Student: The target is a camelid protein, connector enhancer of kinase suppressor of ras 3-like, or possibly one domain of it. Its site is a largely helical surface, and the binder is an antibody Fv.

Target sequence: MAQSFRLFQGDPTVTSSPTEVRAWIEELDYSFLVYGEKFERAEINGEKLHDITRQKLNELGIIRTDHQDIILKAVANIYKKNKVEQQAMQREDQCVRISK

Starting binder: VH: QVQLPESGPRLVKPSETLSLTCSVSGESISNRNNYWTWIRQHPGKGLEWIGNIDHSGTTNYSPSLKTRLTISIDTSKNQFYLRLNSATAADTAVYYCARNLYYRSRNVSLPLGIDVWGQGTTVTVSS VL: DIVMTQSPLSLPVTPGEPASISCRSSQSLLKGDVLNMLDWYLQKPGQSPQLLIYLGEVRGSGVPDRFSGSGSGTYFTLKISRVEAEDVGVYYCMQLRQTPYTFGQGTKVEIK

Computed backbone of the complex, before any changes:
């Protein structure tokens, strides 16, 4: 069976599958190629990824603190981007209601 | 599903050229994430890496075979080839073509697993 | 060239029991101090080799959980937690740290 290999660029969403999350992790840094299976096997989907903690990373066997910092920072950037997009949508909706 | 059948003459005379073709099906040979690989297995022995080629024609050869070895690719036919000049009895083996996946990101290119293998073809070098 | 040495060369097994195969390299297989450029393959009788493990520890697609790889640098182990009859064949380690890529001499696993 051929290994799944992804070239798609893009941040995971809450609906991302464990396979899509694995692809994202493996694209962050080449040293994380050994972590992809750990995420997929633990069925870490986009929802679980957004809530991931250092404790969970330790439980997955990802114990290097420099690697954990990179992963947590990358997840935080996804979360920050989502907040900005949500705030922009709420402002747009508010403007529509006012104009009526 | 990717398949990699090998083909070519099964009997080669000493001093002549051993020539094999690997026909790639189920995937484009131009996929940038692959090295197309030749590996052989001598009778009753283990595996020996011969060399590889990527979509752009970049090759790597085993130093022990390099002076006699040419690996080439034809993207229009979705095939890659093994040519080994001046064959001797020591070249008698089962020859496999195979797909070596590799990781590409920015300035990093790493070989990963060899995840698809051909069925293998036996080549005998004998008078 | 990096020399790969497997042990044992012959391994009789009983179905349901664990098995372990080791592989030693003449040079470190670490790349960037983090990745071990080491694969494991199984060649079942009459078949082409098939990928089991890459990067020392990552299972290939469709490879059962009973197979696991471990080790670092110059010493690596393939473990089968519970051997099944279909696991017979010759197991090879392979280094991909530098060309020429080289295989171990193989470990023949067979049912007692």
């Amino acid at each position: 069976m051929a290994q799944s290999f992804r070239l798609f660029q893009g941040d995971p969403t809450v609906t991302s599958s464990p396979t899509e999350v694995r692809a994202w992790i493996e694209e962050l840094d080449y040293s994380f190629l050994v972590y992809g299976e750990k995420f997929e096997r633990a069925e870490i989907n986009g929802e679980k990824l957004h809530d991931i903690t250092r404790q969970k990373l330790n439980e997955l066997g990802i114990i290097r603190t420099d690697h954990q910092d990179i992963i947590l920072k990358a997840v935080a950037n996804i979360y920050k981007k989502n907040k900005v997009e949500q705030q922009a949508m709420q402002r747009e909706d508010q403007c529509v209601r006012i104009s009526k | 599903q990717v398949q990699l059948p090998e083909s070519g003459p099964r009997l080669v005379k000493p001093s002549e050229t051993l020539s094999l073709t690997c026909s790639v099906s189920g995937e484009s040979i131009s996929n940038r994430n692959n090295y197309w690989t030749w590996i052989r297995q001598h009778p009753g022995k283990g595996l020996e890496w011969i060399g590889n080629i990527d979509h752009s024609g970049t090759t790597n050869y085993s130093p022990s075979l390099k002076t006699r070895l040419t690996i080439s690719i034809d993207t229009s036919k979705n095939q890659f080839y093994l040519r080994l000049n001046s064959a001797t009895a020591a070249d008698t083996a089962v020859y496999y073509c195979a797909r070596n996946l590799y990781y590409r990101s920015r300035n990093v290119s790493l070989p990963l697993g060899i995840d698809v293998w051909g069925q293998g073809t036996t080549v005998t070098v004998s008078s | 060239d990096i020399v790969m040495t497997q042990s044992p060369l012959s391994l009789p097994v009983t179905p349901g029991e664990p098995a372990s195969i080791s592989c030693r390299s003449s040079q470190s297989l670490l790349k960037g101090d983090v990745l071990n450029m080491l694969d494991w393959y199984l060649q079942k009788p009459g078949q082409s080799p098939q990928l089991l493990i890459y990067l020392g520890e990552v299972r290939g697609s469709g490879v059962p959980d009973r197979f696991s790889g471990s080790g670092s640098g110059t010493y690596f182990t393939l473990k089968i937690s519970r051997v099944e009859a279909e696991d017979v064949g010759v197991y090879y380690c392979m280094q991909l740290r530098q060309t020429p890529y080289t295989f171990g001499q193989g470990t023949k696993v067979e049912i007692k």

Tutor: Structures and binding changes alike are computed predictions, not measurements. H: and L: mark the binder's heavy and light chains, each numbered sequentially, and unprefixed residues are the target's. Initially, CDR-H3 and CDR-L1 surround Tyr30, while CDR-L2 runs along Leu33, Val34, Glu37 and Arg41. Each step mutates the incumbent, the best design so far.

Student: How would H:p.Tyr102Val + H:p.Asp115Asn + L:p.Leu55Phe change engagement with the target?

Tutor: It weakens predicted engagement. L:Leu55 rests against Leu33 and Val34, whereas phenylalanine keeps only Leu33, and L:Glu57 also loses Val34. The ring may fit poorly, though the heavy mutations, which make little contact, could share the blame.

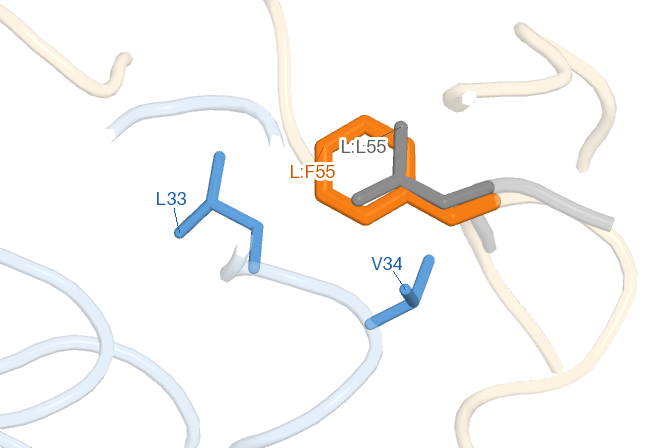
L:p.Leu55Phe beside Leu33 and Val34, with the old side chain gray, the new one orange and target residues blue. Only one of the repeated predictions is pictured each time, with dashes for its possible hydrogen bonds; only those that persist from model to model count as bonds in the text.

Student: Is H:p.Asn33Arg + L:p.Val34Leu + L:p.Val58Phe + L:p.Ser61Ala a stronger binder than the incumbent, or a weaker one?

Tutor: A far weaker one in the prediction, with no reliable placement on the target. L:Val34 originally meets Ser31 and His67, and L:Val58 meets Val34 and Glu37. Enlarging both may crowd the interface, but neither change is isolated.

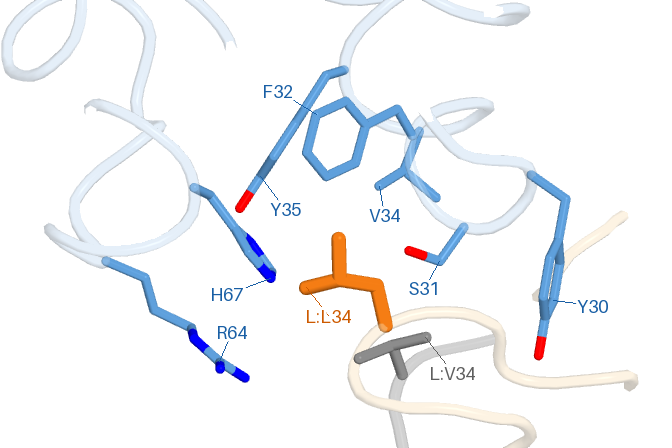
L:p.Val34Leu near Ser31, Val34 and His67.

Student: Does H:p.Asn33Met + H:p.Ser105Tyr + L:p.Arg59Asn retain, exceed or fall short of the incumbent's binding?

Tutor: It is predicted to fall short. Both new heavy residues reach Arg6, and H:Tyr105 also touches Glu27. However, L:Asn59 keeps only its backbone hydrogen bond to Glu37, giving up arginine's salt bridge and packing. That loss plausibly outweighs the gains.

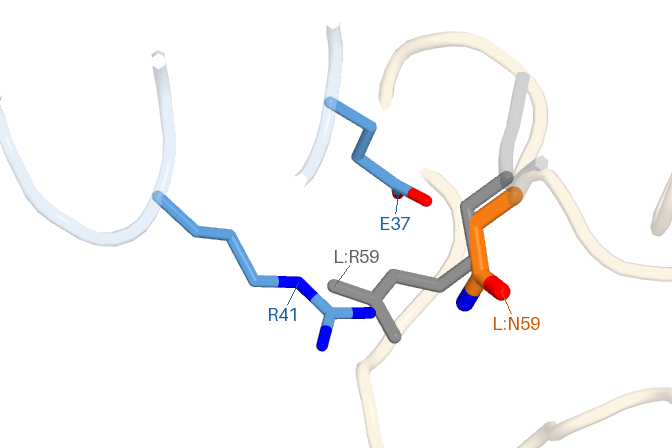
L:p.Arg59Asn beside Glu37 and Arg41.

Student: Would H:p.Tyr103His + L:p.Asp33Glu + L:p.Arg59Tyr strengthen the grip?

Tutor: No, the modelled grip is much weaker, and the binder's position becomes uncertain. The mutations replace the H:Tyr103 ring against Tyr30 and Leu33 and remove the charge that pairs with Glu37. Either could matter, while L:Asp33 only grazes Arg64.

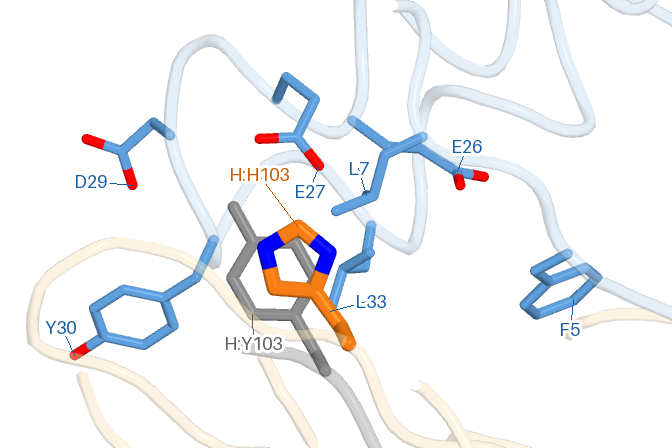
H:p.Tyr103His near Tyr30 and Leu33.

Student: What's the verdict on H:p.Tyr102Phe + H:p.Leu112Tyr + L:p.Arg59Gln?

Tutor: Unfavourable, with far weaker predicted binding and no trustworthy complex. Glutamine cannot keep the Glu37 salt bridge, and tyrosine may be too bulky where H:Leu112 skims Leu33. Both explanations are tentative.

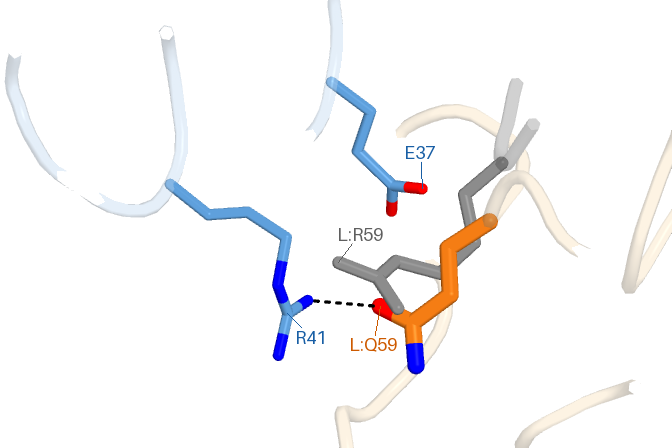
L:p.Arg59Gln beside Glu37 and Arg41.

Student: How would H:p.Gly26Leu + L:p.Lys31Phe + L:p.Gly32Asp change engagement?

Tutor: It strengthens predicted engagement, and this variant becomes the incumbent. L:Lys31 has no lasting contact and L:Gly32 merely brushes Tyr30, but both replacements pack against it, and L:Asp32 adds a hydrogen bond. Tyrosine suits such partners because it offers both an aromatic face and a polar hydroxyl. H:Leu26 stays off the target.

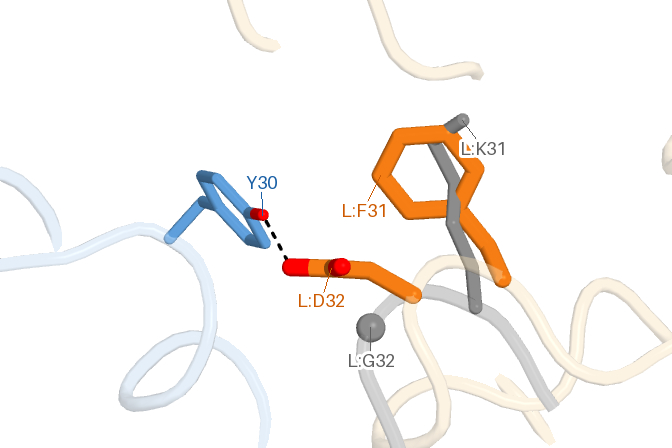
L:p.Gly32Asp + L:p.Lys31Phe around Tyr30.

Student: Is H:p.Arg99Asn a stronger binder or a weaker one?

Tutor: Neither; it is expected to bind about equally, so the incumbent stays. H:Arg99 has only a glancing contact with Gln3, and losing it seems to cost little.

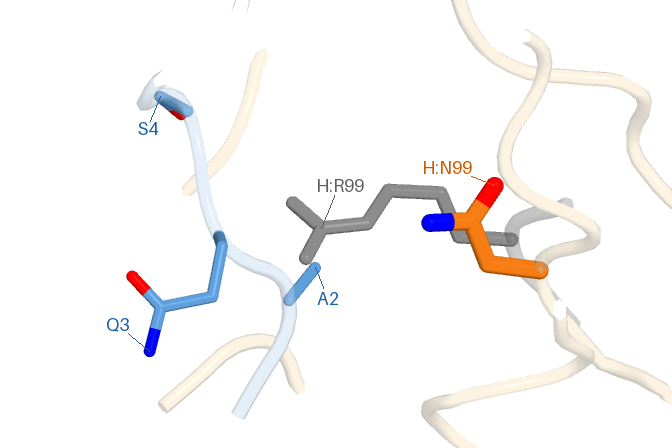
H:p.Arg99Asn near Ala2, Gln3 and Ser4.

Student: Does H:p.Tyr103Trp retain, exceed or fall short of the incumbent's binding?

Tutor: It exceeds it in the prediction and is carried forward. Tryptophan keeps the packing against Tyr30 and Leu33, adds Asp29, and hydrogen-bonds to the Glu26 backbone. Its broader ring and NH donor apparently more than offset L:Val58 losing touch with Glu37.

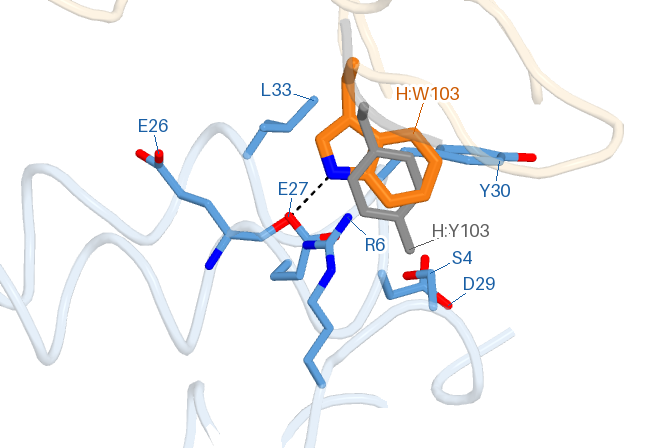
H:p.Tyr103Trp among Glu26, Asp29, Tyr30 and Leu33.

Student: Would H:p.Trp103Tyr + L:p.Phe31Lys + L:p.Asp32Leu strengthen the grip?

Tutor: No, the computed grip weakens greatly. The hydrogen bonds to Glu26 and Tyr30 disappear, and L:Lys31, L:Leu35 and H:Leu110 no longer hold Tyr30. L:Leu32 still covers it and L:Val34 joins in, but these and other new contacts do not appear to compensate.

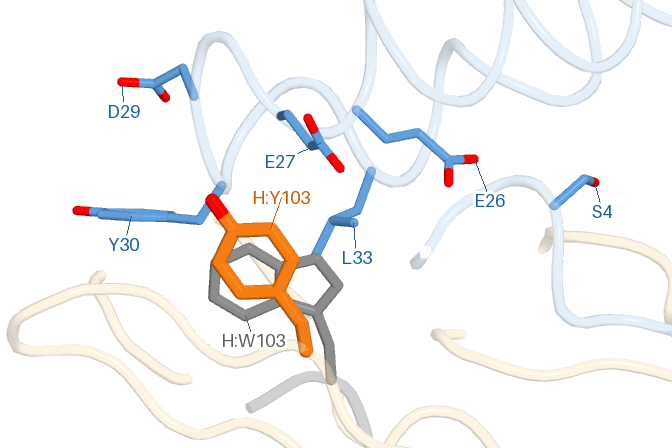
H:p.Trp103Tyr among Glu26, Asp29, Tyr30 and Leu33.

Student: What's the verdict on L:p.Val34Thr + L:p.Leu35His + L:p.Leu55Met?

Tutor: Unfavourable: predicted binding drops sharply, and no dependable arrangement emerges. In the incumbent, L:Val34 lies against Ser31, L:Leu35 against Tyr30, and L:Leu55 against Leu33 and Val34. Making this nonpolar strip more polar may spoil its fit.

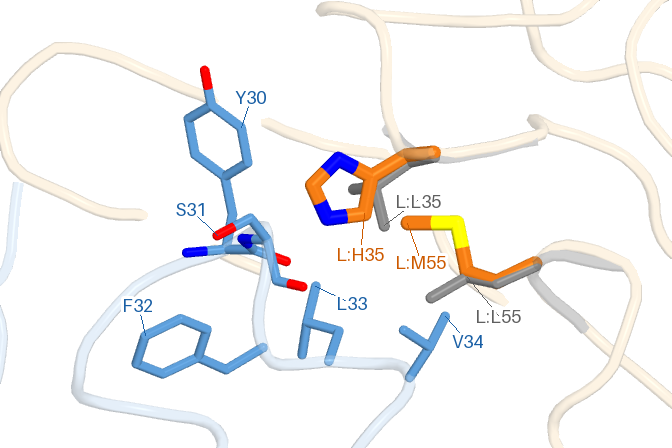
L:p.Leu35His + L:p.Leu55Met overlaid on the incumbent's pose, near Tyr30, Leu33 and Val34.

Student: How would H:p.Trp103Val + H:p.Leu110Phe + L:p.Leu35Gln change engagement?

Tutor: It greatly weakens modelled engagement, leaving the new contacts uncertain. All three original residues touch Tyr30. Shrinking one, enlarging another and making the third polar probably disrupts the enclosure around that ring.

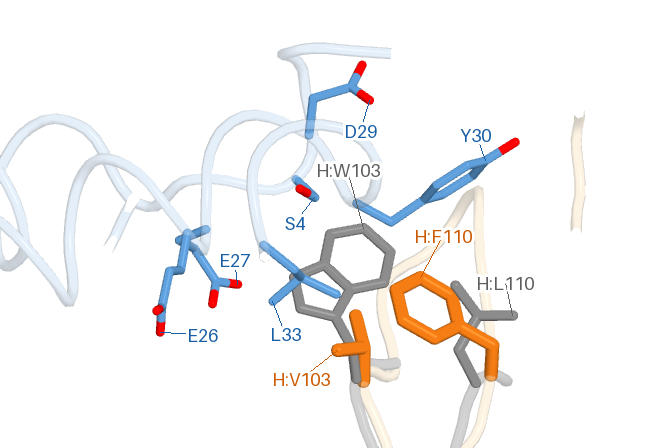
H:p.Trp103Val + H:p.Leu110Phe overlaid on the incumbent's pose, near Glu26, Tyr30 and Leu33.

Student: Is L:p.Val58Ile a stronger binder or a weaker one?

Tutor: A weaker one, as predicted. Isoleucine touches the target's Val34 just as valine does, but L:Leu55 loses its own contact there. Even one extra carbon may be enough to displace a neighbour.

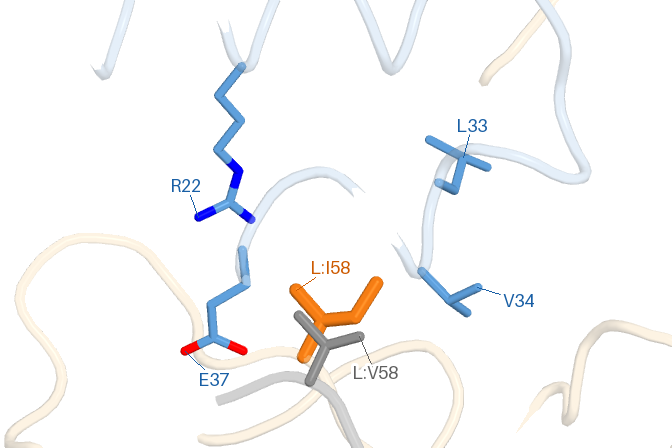
L:p.Val58Ile near Leu33, Val34 and Glu37.

Student: Does L:p.Asp32Glu + L:p.Leu35Tyr + L:p.Tyr54Leu + L:p.Glu57Asp retain, exceed or fall short of the incumbent's binding?

Tutor: Its predicted binding falls far short, without a credible bound structure. Leucine lacks the hydroxyl of L:Tyr54, which hydrogen-bonds to Arg22. The side chains at L:32 and L:35 grow beside Tyr30, and L:57 shortens beside Val34. Their separate effects are unknown.

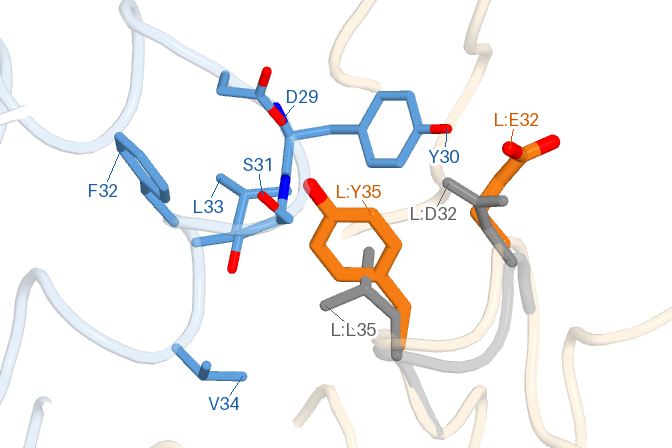
L:p.Leu35Tyr + L:p.Asp32Glu overlaid on the incumbent's pose, near Asp29, Tyr30 and Ser31.

Student: Would L:p.Phe31Gly strengthen the grip?

Tutor: No, the predicted grip is far weaker. Glycine leaves Tyr30 untouched, and L:Asp32 also loses its hydrogen bond and packing there. New contacts, including H:Leu112 with Phe5, do not rescue it. This single mutation suggests that phenylalanine both covers Tyr30 and helps position its neighbour.

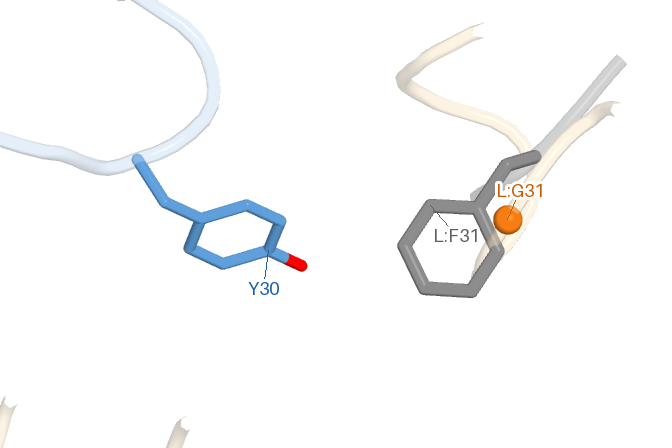
L:p.Phe31Gly beside Tyr30.

Student: What's the verdict on H:p.Asn33Gly + H:p.Tyr102Val + H:p.Ser105Asn + L:p.Arg59His?

Tutor: Favourable: predicted binding improves, and all four mutations enter the incumbent. L:His59 trades the Glu37 salt bridge for a side-chain hydrogen bond, keeps the backbone bond, and lies against Arg41 without arginine's like charge. Meanwhile Arg6 gains hydrogen bonds from the H:Gly33 backbone and H:Asn34, plus a salt bridge with H:Glu27, although it also nears the positive H:Arg99. H:Val102 just brushes Phe5, and H:Asn105 has no stable contact. No single mutation can take the credit.

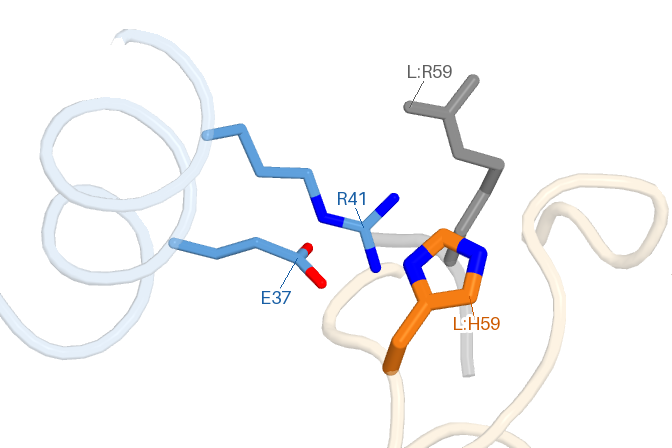
L:p.Arg59His beside Glu37 and Arg41.

Student: How would H:p.Trp103Lys change engagement?

Tutor: It weakens computed engagement. Lysine keeps Leu33 and forms a salt bridge with the target's Glu27, but gives up Phe5, Asp29, Tyr30 and the Glu26 backbone bond. H:Glu27 and H:Asn34 also release Arg6. A charge pair seems a poor substitute for the broad ring.

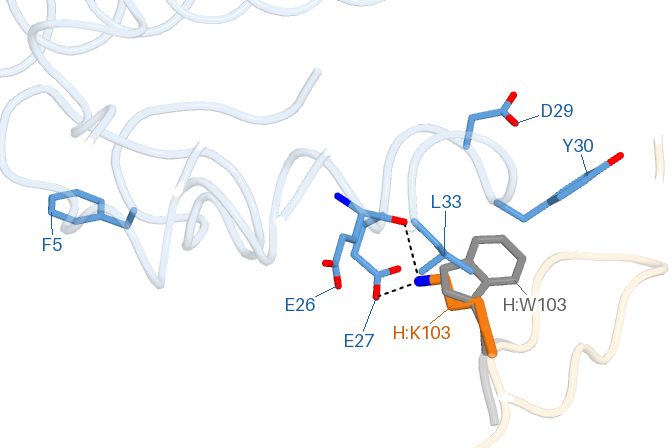
H:p.Trp103Lys among Phe5, Glu27, Tyr30 and Leu33.

Student: Is H:p.Gly33Arg a stronger binder or a weaker one?

Tutor: Neither; predicted binding is about the same, and glycine stays. Arginine preserves the backbone bond to Arg6, packs against Phe5, bonds to that residue's backbone, and pairs with the target's Glu27. The contacts do not explain why these additions bring no gain.

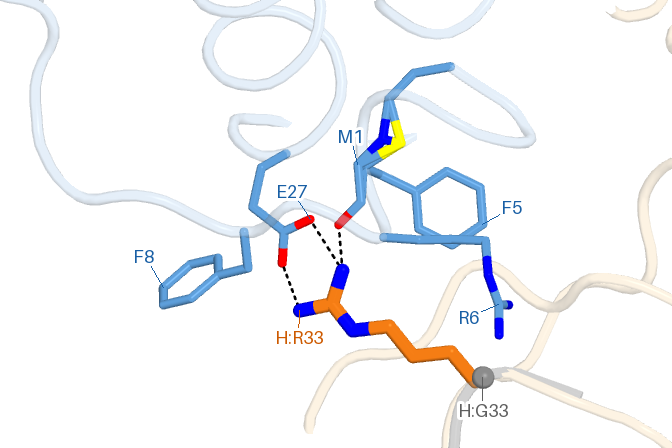
H:p.Gly33Arg near Phe5, Arg6 and Glu27.

Student: Does L:p.His59Tyr retain, exceed or fall short of the incumbent's binding?

Tutor: It falls far short in the prediction. Tyrosine keeps the backbone bond to Glu37 and the packing against Glu37 and Arg41, but loses the side-chain hydrogen bond. A well-placed polar partner for Glu37 therefore seems important.

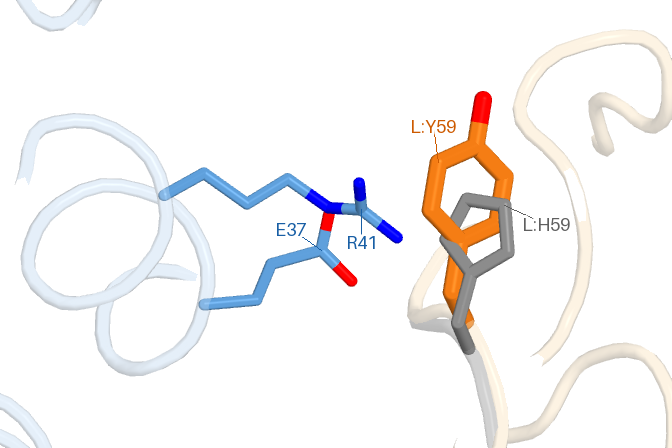
L:p.His59Tyr beside Glu37 and Arg41.

Student: Which design is best overall?

Tutor: The one carrying H:p.Gly26Leu + H:p.Asn33Gly + H:p.Tyr102Val + H:p.Tyr103Trp + H:p.Ser105Asn + L:p.Lys31Phe + L:p.Gly32Asp + L:p.Arg59His. It is predicted to bind far better than the start, with a confidently modelled interface.

Its sequence: VH: QVQLPESGPRLVKPSETLSLTCSVSLESISNRGNYWTWIRQHPGKGLEWIGNIDHSGTTNYSPSLKTRLTISIDTSKNQFYLRLNSATAADTAVYYCARNLVWRNRNVSLPLGIDVWGQGTTVTVSS VL: DIVMTQSPLSLPVTPGEPASISCRSSQSLLFDDVLNMLDWYLQKPGQSPQLLIYLGEVHGSGVPDRFSGSGSGTYFTLKISRVEAEDVGVYYCMQLRQTPYTFGQGTKVEIK

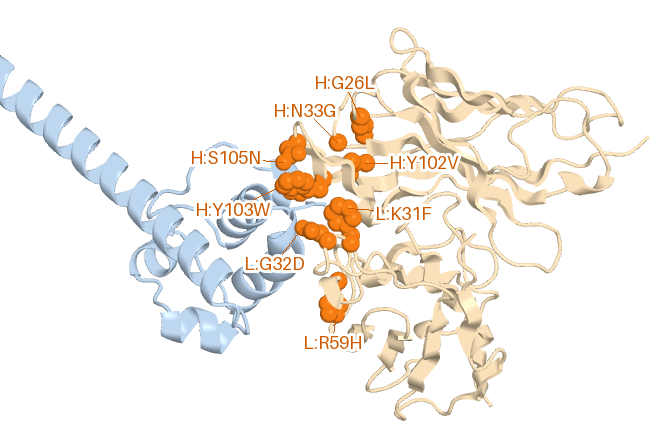
The whole final complex, with the target pale blue, the binder pale orange and side chains that differ from the start as orange spheres.

Student: What does this target want from a binder?

Tutor: The predictions favour enclosing Tyr30 with the aromatic H:Trp103 and L:Phe31, the hydrogen-bonding L:Asp32, and the aliphatic H:Val108, H:Leu110 and L:Leu35. Along Leu33 and Val34, they favour keeping L:Leu55 and L:Val58 at their present size. At L:59 they favour a side chain that bonds to Glu37 and tolerates Arg41, as histidine does. Polar and acidic partners for Arg6 in CDR-H1 may help too, though their contribution is not isolated.

They disfavour removing the rings at H:103 or L:31, enlarging L:58, and putting tyrosine at L:59. Extra contacts alone do not guarantee better predicted binding, especially when existing ones are lost in exchange.